# Fitting a minibinder to a Blautia sporulation protein homolog

The surface this binder covers is built from helices and loops. One helix mixes acidic and hydrophobic side chains, while a stretch near the N-terminus offers aromatic and aliphatic ones. It belongs to the stage 0 sporulation protein A homolog from an uncultured Blautia species, and the sequence shown may be just one domain of that protein.

Target: MISEEKRREKYLIDDVPFIREQEVSETTAEIPFFKLRPSRIIKTLLIAEDNDLNYEILEEQLEMYGIHCVRAVNGKECVQLFEGAPSGTYDAILMDMQMPVMNGLDAARAIRALPFPEAKQIPVIALTANAYLEDAQKCKEAGMNDHMSKPVQIEQIIRTVEKWMK

The binder is an 84-residue miniprotein with three helices.

Starting design: DDDDELERFVYRLLKKFRRYYDKYIKQKHGHGHGHDHEHENEKESLKILKNYILKLIIYLKSEDFPFKLDDKYKKYFKLLFDLQ

Predicted structure:
């Protein structure tokens, strides 16, 4: 008796149908949120991203998993923040490859050239618009550990970072 | 308690959407001409944020909680559907 009205409320907000049943089905396949999988080993990520909204979305999503984010707005700032931080400050670096000025390849090379052990060991993960094989090889040659195609899923980010944090 | 945090998170995201949507619209109808690629990138980012907000709202309504959008956020929610 009441369940039919309750089901209709589920798909309506203020008389605006916002979700159709087809969309709900697709959405439920993507629901593991922070309640289900808080990261126990990732504490802080350094993220090089020049687009404010892209960074803010990523930051909000990662914070839901208990992961603190520090932003670099370009590759140069990413190198500076990493170099200036005490050892162990960052668990990994997410490097957007589509930054103007200093690209992610040059930033990764600069990080790997720093004269301390963490600079050679910290996971550096590329975020790419294109997953062509040649781009993956260039990332590896620059010293990056892995790459992911945008748009990235937060769960994929967490799995990839944890993979390399051995 | 965790659902209360998720509801507050949805409201933060709705405010973020409105802020960047307003910026996107001003640039679309503004006096400058040389920002077509920035407009496409911002539009795509807004679509991603919209879809994420909708997924969170679906989740909240699927938990048998009496989730109701606060009246002050009603206009923010409707704004999601203005994005073309």
């Amino acid at each position: 008796m009441i369940s039919e009205e309750k089901r209709r409320e589920k798909y309506l907000i203020d008389d605006v149908p916002f979700i159709r049943e087809q969309e709900v089905s697709e959405t439920t396949a993507e629901i593991p949120f922070f309640k289900l999988r808080p990261s126990r080993i990732i504490k802080t990520l350094l993220i090089a991203e020049d687009n404010d909204l892209n960074y803010e979305i990523l930051e909000e999503q990662l914070e839901m998993y208990g992961i603190h984010c520090v932003r670099a707005v370009n590759g140069k700032e990413c190198v500076q923040l990493f170099e200036g931080a005490p050892s162990g400050t960052y668990d990994a670096i997410l490097m957007d490859m589509q930054m103007p000025v200093m690209n992610g390849l040059d930033a990764a090379r600069a990080i790997r050239a720093l004269p301390f052990p963490e600079a050679k060991q910290i996971p550096v993960i590329a975020l790419t618009a294109n997953a062509y094989l040649e781009d993956a090889q260039k990332c590896k040659e620059a010293g990056m550990n892995d790459h992911m195609s945008k748009p990235v899923q937060i769960e994929q980010i967490i799995r990839t970072v944890e993979k390399w944090m051995k | 308690d965790d659902d209360d945090e998720l509801e507050r998170f949805v409201y933060r995201l709705l405010k973020k959407f409105r802020r960047y949507y307003d910026k996107y619209i001003k640039q679309k109808h503004g006096h400058g001409h040389g920002h077509d690629h920035e407009h496409e990138n911002e539009k795509e980012s807004l679509k991603i944020l919209k879809n994420y907000i909708l997924k969170l709202i679906i989740y909240l309504k699927s938990e048998d909680f009496p989730f109701k959008l606060d009246d002050k956020y009603k206009k923010y929610f409707k704004l999601l559907f203005d994005l073309q």

Every structure and outcome here reflects how a prediction model sees the interface, and none comes from an experiment. Each variant is made from the best design so far, the incumbent, and compared with it. Mutated positions always belong to the binder.

## Helices 1 and 2

The first variant combines R to L at position 19, L to A at position 46 and K to E at position 55. It ranks worse than the starting design, which remains the incumbent. The mutations remove a positive charge from helix 1, and shrink a hydrophobic side chain and reverse a charge on helix 2. Neither design is placed reliably on the target, so contacts cannot explain the difference.

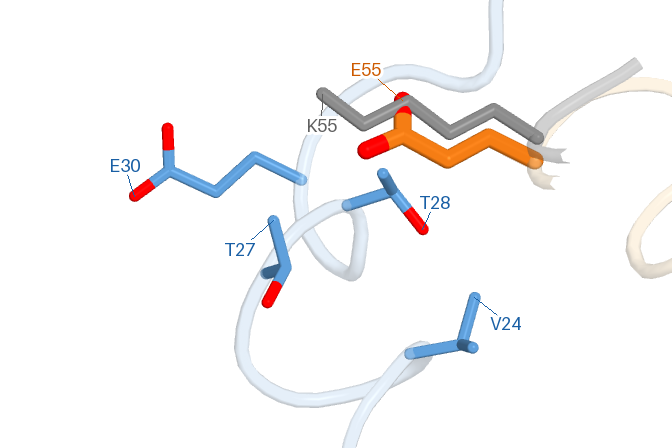
K to E at position 55, with the old side chain in gray, the new one in orange and target V24, T27, T28 and E30 in blue. Throughout, dashed lines are the polar contacts of just the one model drawn; a bond that most other predictions lack is treated as absent in the text.

Next comes E to L at position 42, on helix 2. This variant scores far above the start and becomes the incumbent. Where there was no dependable pose, there is now one in which L42 grazes target L53. So light a touch seems too little for the gain, and removing the glutamate may matter as well: a negative charge probably sits poorly beside a leucine on an acidic helix.

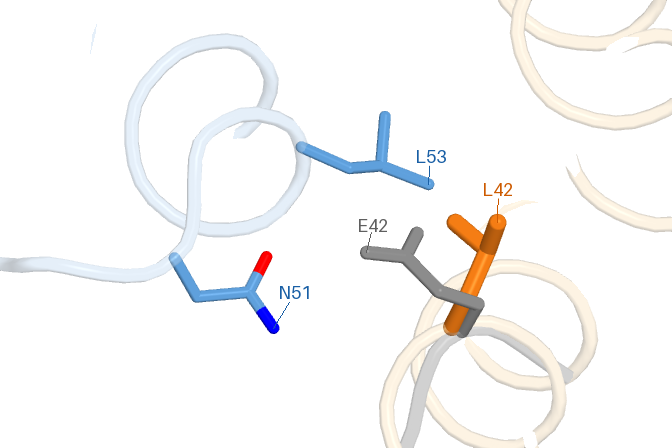
E to L at position 42, with target N51 and L53.

## The binder's loop

With K to Y at position 68, in the loop before helix 3, the ranking hardly moves. The lysine has no consistent partner, whereas the tyrosine rests against target K10, and binder K61 also meets target I13. Extra contact does not necessarily make a better predicted binder, and the mutation is left behind.

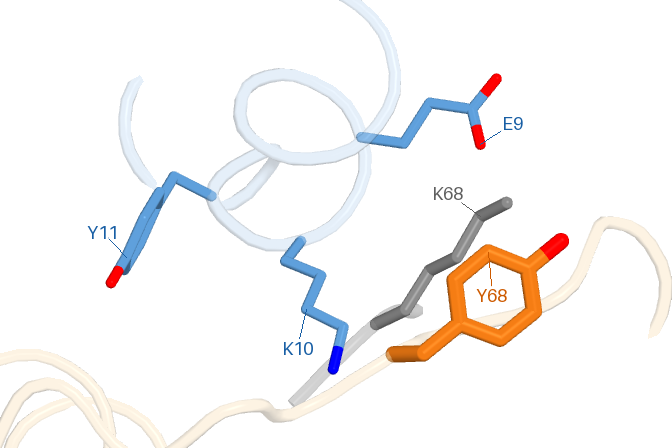
K to Y at position 68, with target E9, K10 and Y11.

## Around target L53 and V16

Another variant carries S to Y at position 45, K to R at position 74 and F to K at position 77. It comes out far behind in the prediction and is dropped. In the incumbent, S45 on helix 2 lies against target L53 and hydrogen-bonds to target N54. On helix 3, F77 touches target V16, while K74 has no regular partner. The variant loses its reliable pose. Crowding at 45 or a charge replacing the ring at 77 could each be responsible.

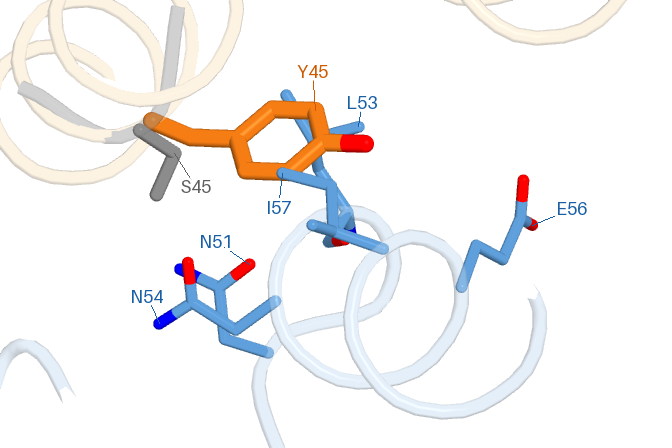
S to Y at position 45, with the variant laid onto the earlier design's pose beside target N51, L53, N54, E56 and I57.

On its own, S to T at position 45 ranks far worse than the incumbent. The serine's contacts with target L53 and N54 give way to an uncertain placement of the whole binder. Threonine keeps the hydroxyl and adds only a methyl group, which suggests that the site is too tight for branching or needs a precise hydrogen-bond geometry. Serine stays.

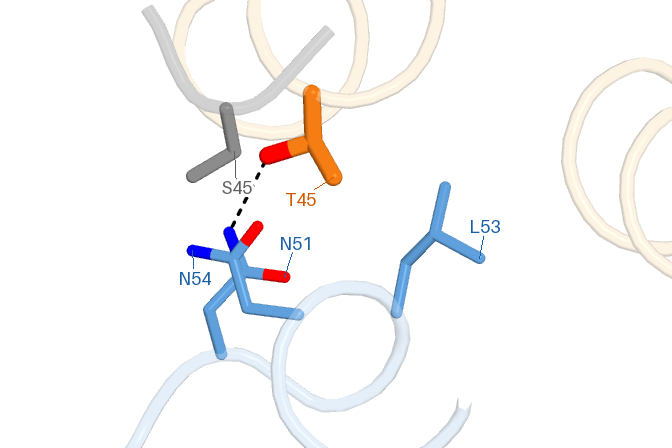
S to T at position 45, with target N51, L53 and N54.

## The target's glutamates and the F34 loop

Pairing K to R at position 16 with F to Y at position 77 gives a much poorer predicted binder, so neither is kept. On helix 1, R16 preserves the lysine's salt bridges to target E56 and E60 and also reaches target L53. Y77 retains target V16, adds target P17 and I19, and hydrogen-bonds to the backbone of that proline. The pose shifts, bringing binder L54 to target I19 and binder F81 to target P17. These contacts look favorable and do not explain the loss.

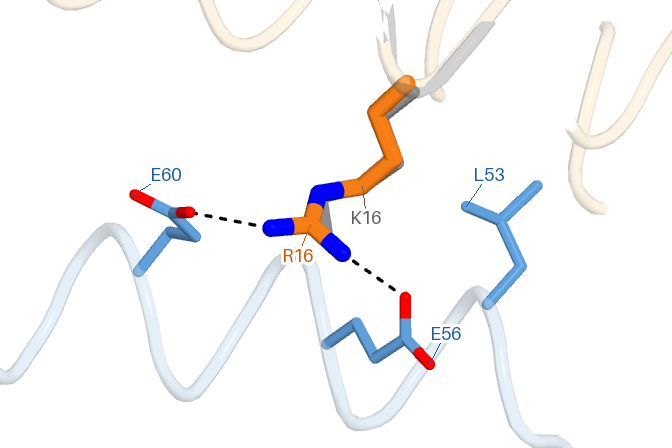
K to R at position 16, with target L53, E56 and E60.

The next variant makes D to Y at position 2 and K to I at position 16, both on helix 1. It scores above the incumbent, and both mutations carry forward. Unlike the unengaged aspartate, Y2 lies along target F34, K35 and L36 and hydrogen-bonds to the F34 backbone. I16 gives up the salt bridges but still touches target E56 and E60, plausibly along their nonpolar stems. In the shifted pose, binder Y52 meets target F34 and binder F77 meets target I19. The gain cannot be assigned to either mutation alone.

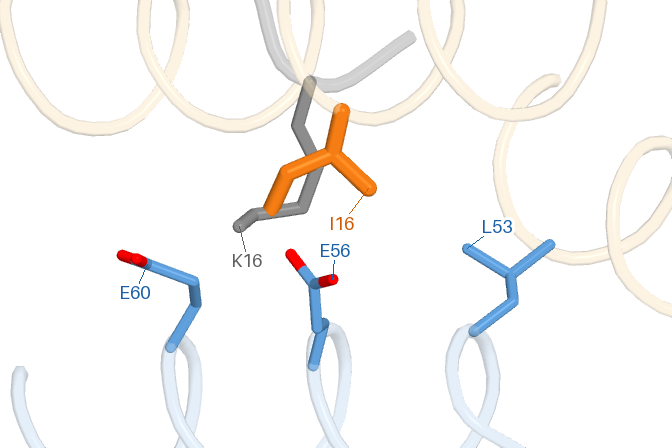
K to I at position 16, with target L53, E56 and E60.

Combining Y to L at position 2, K to N at position 68 and F to L at position 77 leaves the prediction about level. L2 loses the tyrosine's hydrogen bond and only brushes target L36. N68 drops the lysine's contact with target D15, and L77 trades target V16, P17 and I19 for a faint touch on target I13. The lost contacts appear dispensable, but with nothing gained, the incumbent stands.

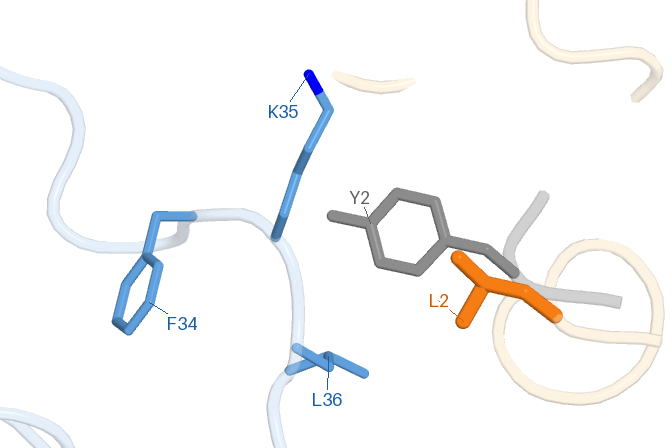
Y to L at position 2, with target F34, K35 and L36.

A variant with F to L at position 9 and L to A at position 56 roughly ties with the incumbent and is set aside. On helix 1, L9 keeps target E60 and M64 but no longer reaches Q61. On helix 2, A56 still touches target F34. Elsewhere, binder Y2 gains target M64 and binder F77 loses target I19. The smaller side chains seem to preserve enough of the nonpolar fit.

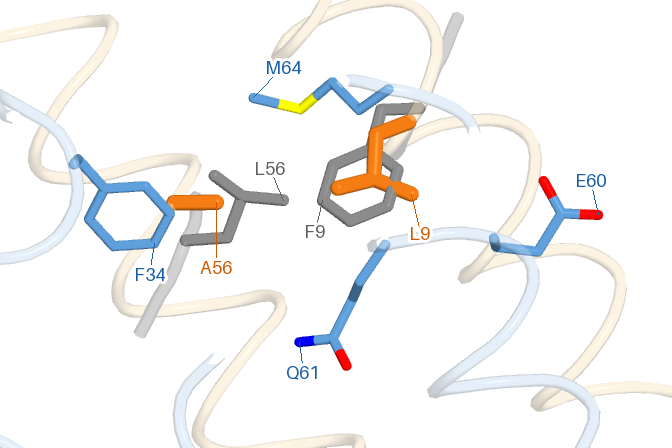
F to L at position 9 and L to A at position 56, with target F34, E60, Q61 and M64.

Changing I to W at position 16 is predicted to destabilize the complex severely. Isoleucine sits against target E56 and E60, whereas the tryptophan variant has no trustworthy placement. The large, rigid ring probably cannot fit between the binder and this target helix, and isoleucine is retained.

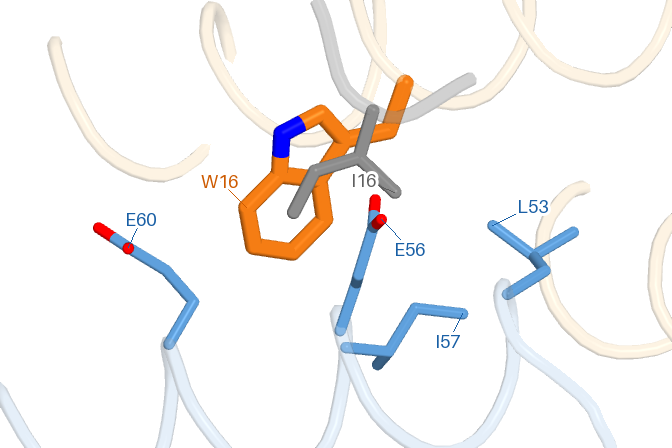
I to W at position 16, with target L53, E56, I57 and E60.

Also on helix 1, E to L at position 5 comes with R to Y at position 19. The pair scores far below the incumbent and is discarded. L5 keeps target M64 but loses L36. Y19 finds no lasting partner, where arginine forms a salt bridge with target E56. Binder Y2 and L6 both let go of target F34, while binder Y52 and L56 pick up target F33 and binder K55 hydrogen-bonds to the backbone of target T28. Losing the salt bridge is a plausible cause, though R19 is not changed alone.

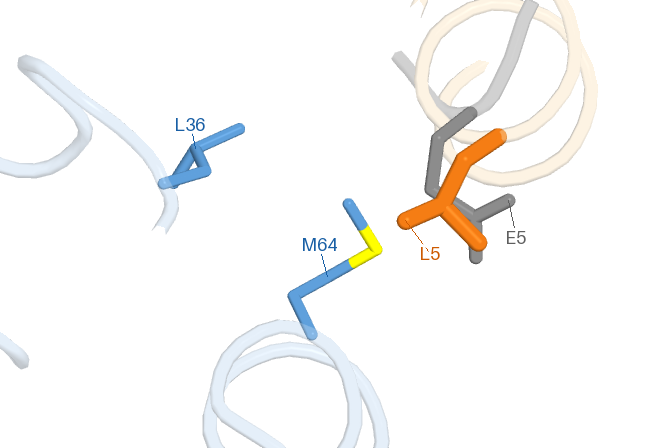
E to L at position 5, with target L36 and M64.

## The target's N-terminal stretch and neighboring loops

The mutation I to L at position 57, on helix 2, makes no appreciable difference and is not adopted. A glancing contact with target I19 becomes equally light contact with target L12 and V16. Binder K61 gains target P17 as binder F77 loses target V16. Neither isomer seems closely enough engaged for its shape to matter.

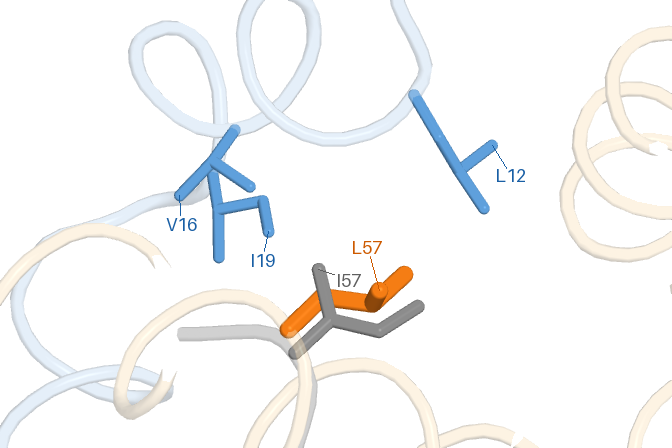
I to L at position 57, with target L12, V16 and I19.

With Y to K at position 2 and N to E at position 41, the variant ranks alongside the incumbent, which stays. K2 loses the tyrosine's hold on target F34, K35 and L36. On helix 2, E41 makes a hydrogen bond to target N51 that the asparagine lacks. The changes may offset each other, or both may matter little.

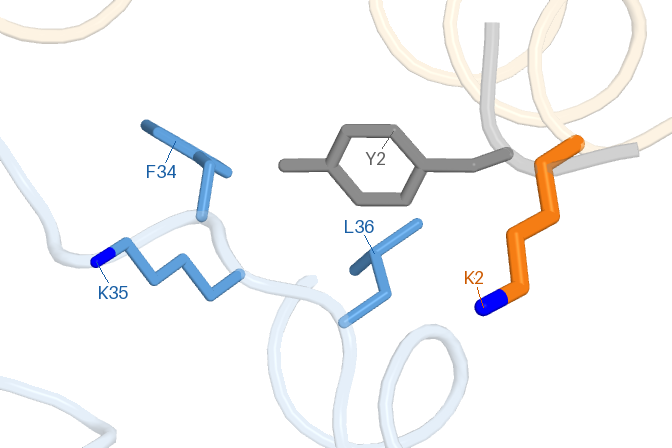
Y to K at position 2, with target F34, K35 and L36.

Together, Y to F at position 2 and K to R at position 78 come out about even, and neither is carried forward. Lacking the hydroxyl, F2 loses the backbone hydrogen bond and keeps contact with target F34 and K35, though not L36. On helix 3, R78 reaches target V16, where the lysine has no stable contact. Binder K68 forms a salt bridge with target D14, and binder L69 meets target I13. Binder Y52 and L56 leave target F34, the latter for target P32. The hydrogen bond at position 2 again looks optional.

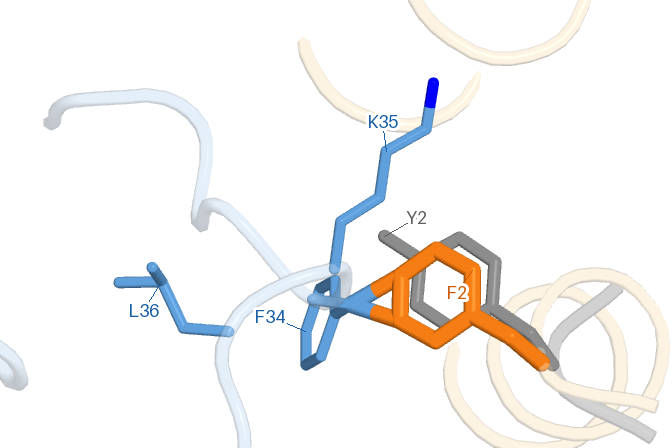
Y to F at position 2, with target F34, K35 and L36.

## Around target I57 and Q61

The next variant brings R to K at position 12, I to Y at position 48 and D to E at position 71. It comes out ahead in the prediction and becomes the incumbent, with all three mutations. On helix 1, K12 preserves the salt bridge to target E60, and on helix 3, position 71 has no consistent partner before or after.

The visible change is on helix 2. I48 only skims target P151, but Y48 settles against target I57 and P151 and hydrogen-bonds to target Q61. The pose shifts, and binder L69 meets target I13. A ring with a polar tip suits this mixed surface, making tyrosine the likeliest contributor, although its effect is not isolated.

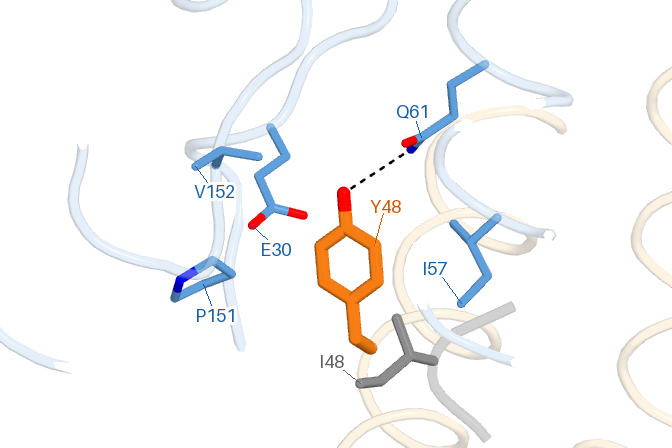
I to Y at position 48, with target E30, I57, Q61, P151 and V152.

## Beside target I19 and E56

Making I to K at position 58 and F to Y at position 77 yields a comparable predicted binder, so the incumbent holds. Both original residues touch target I19. After a shift in pose, K58 on helix 2 has no regular partner and Y77 lies against target V16. Tyrosine is tolerated here, which hints that R16 was the trouble in the earlier Y77 variant, though the surrounding sequence differs.

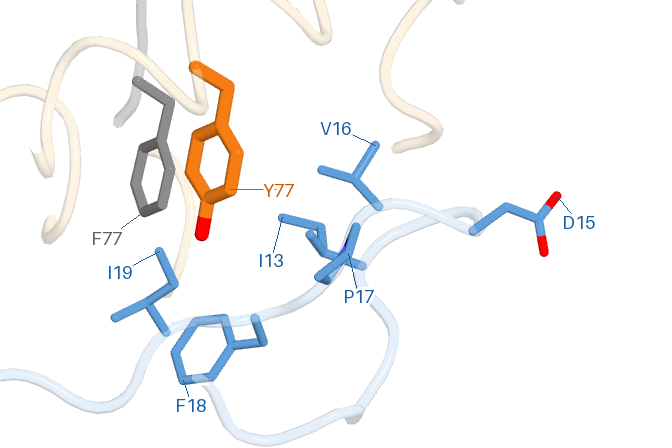
F to Y at position 77, with target I13, D15, V16, P17, F18 and I19.

On helix 1, Y to H at position 20 scores about the same as the incumbent and is not kept. Histidine reproduces the tyrosine's contacts with target D52, L53 and E56, including the hydrogen bond to E56. Farther away, binder L69 loses target I13 and binder F77 loses target I19. Either polar ring appears to serve here.

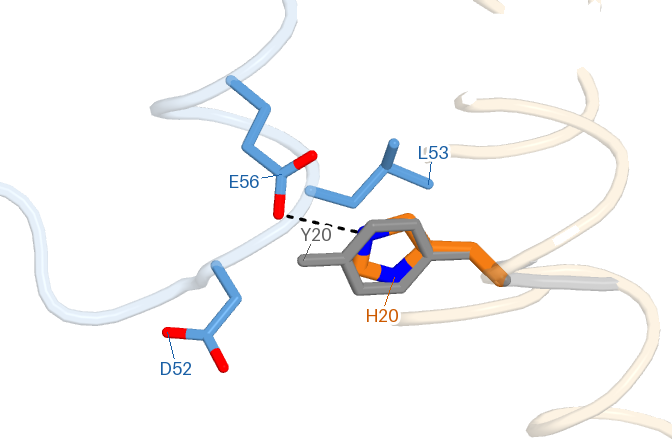
Y to H at position 20, with the old binder laid onto the new pose beside target D52, L53 and E56.

## The whole interface

The best design carries Y2, K12, I16, L42, Y48 and E71 as its changes from the start. It ranks far better than the starting design, and its interface is predicted with confidence.

Final design: DYDDELERFVYKLLKIFRRYYDKYIKQKHGHGHGHDHEHENLKESLKYLKNYILKLIIYLKSEDFPFKLDEKYKKYFKLLFDLQ

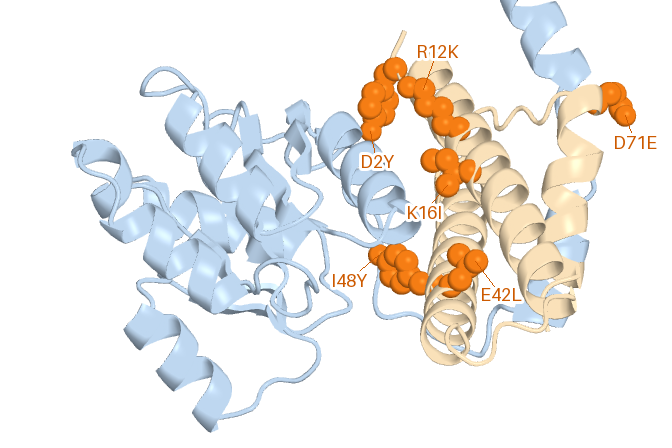
The final complex, with the target in pale blue, the binder in pale orange and side chains that differ from the start as orange spheres.

The predictions favor a binder whose first two helices fit closely around the target helix running from D52 to M64. On binder helix 2, that means leucines at 42 and 46 against target L53, a small serine at 45 hydrogen-bonding to target N54, and leucine at 49 against target I57. Tyrosine at 48 probably helps by joining nonpolar contact to a hydrogen bond with target Q61.

On binder helix 1, the favored pattern has positive charges at 12 and 19, facing target E60 and E56 respectively, with a moderately sized isoleucine between them at 16. Position 9 takes a hydrophobic side chain, and position 20 a ring that can hydrogen-bond. Binder positions 2, 56, 57, 58 and 68 appear more forgiving.

The clearest things to avoid are extra bulk at binder position 45, tryptophan at 16 and glutamate at 42. Replacing binder R19, or introducing arginine at 16 or lysine at 77, also accompanies poorer predictions, though only in variants with other mutations.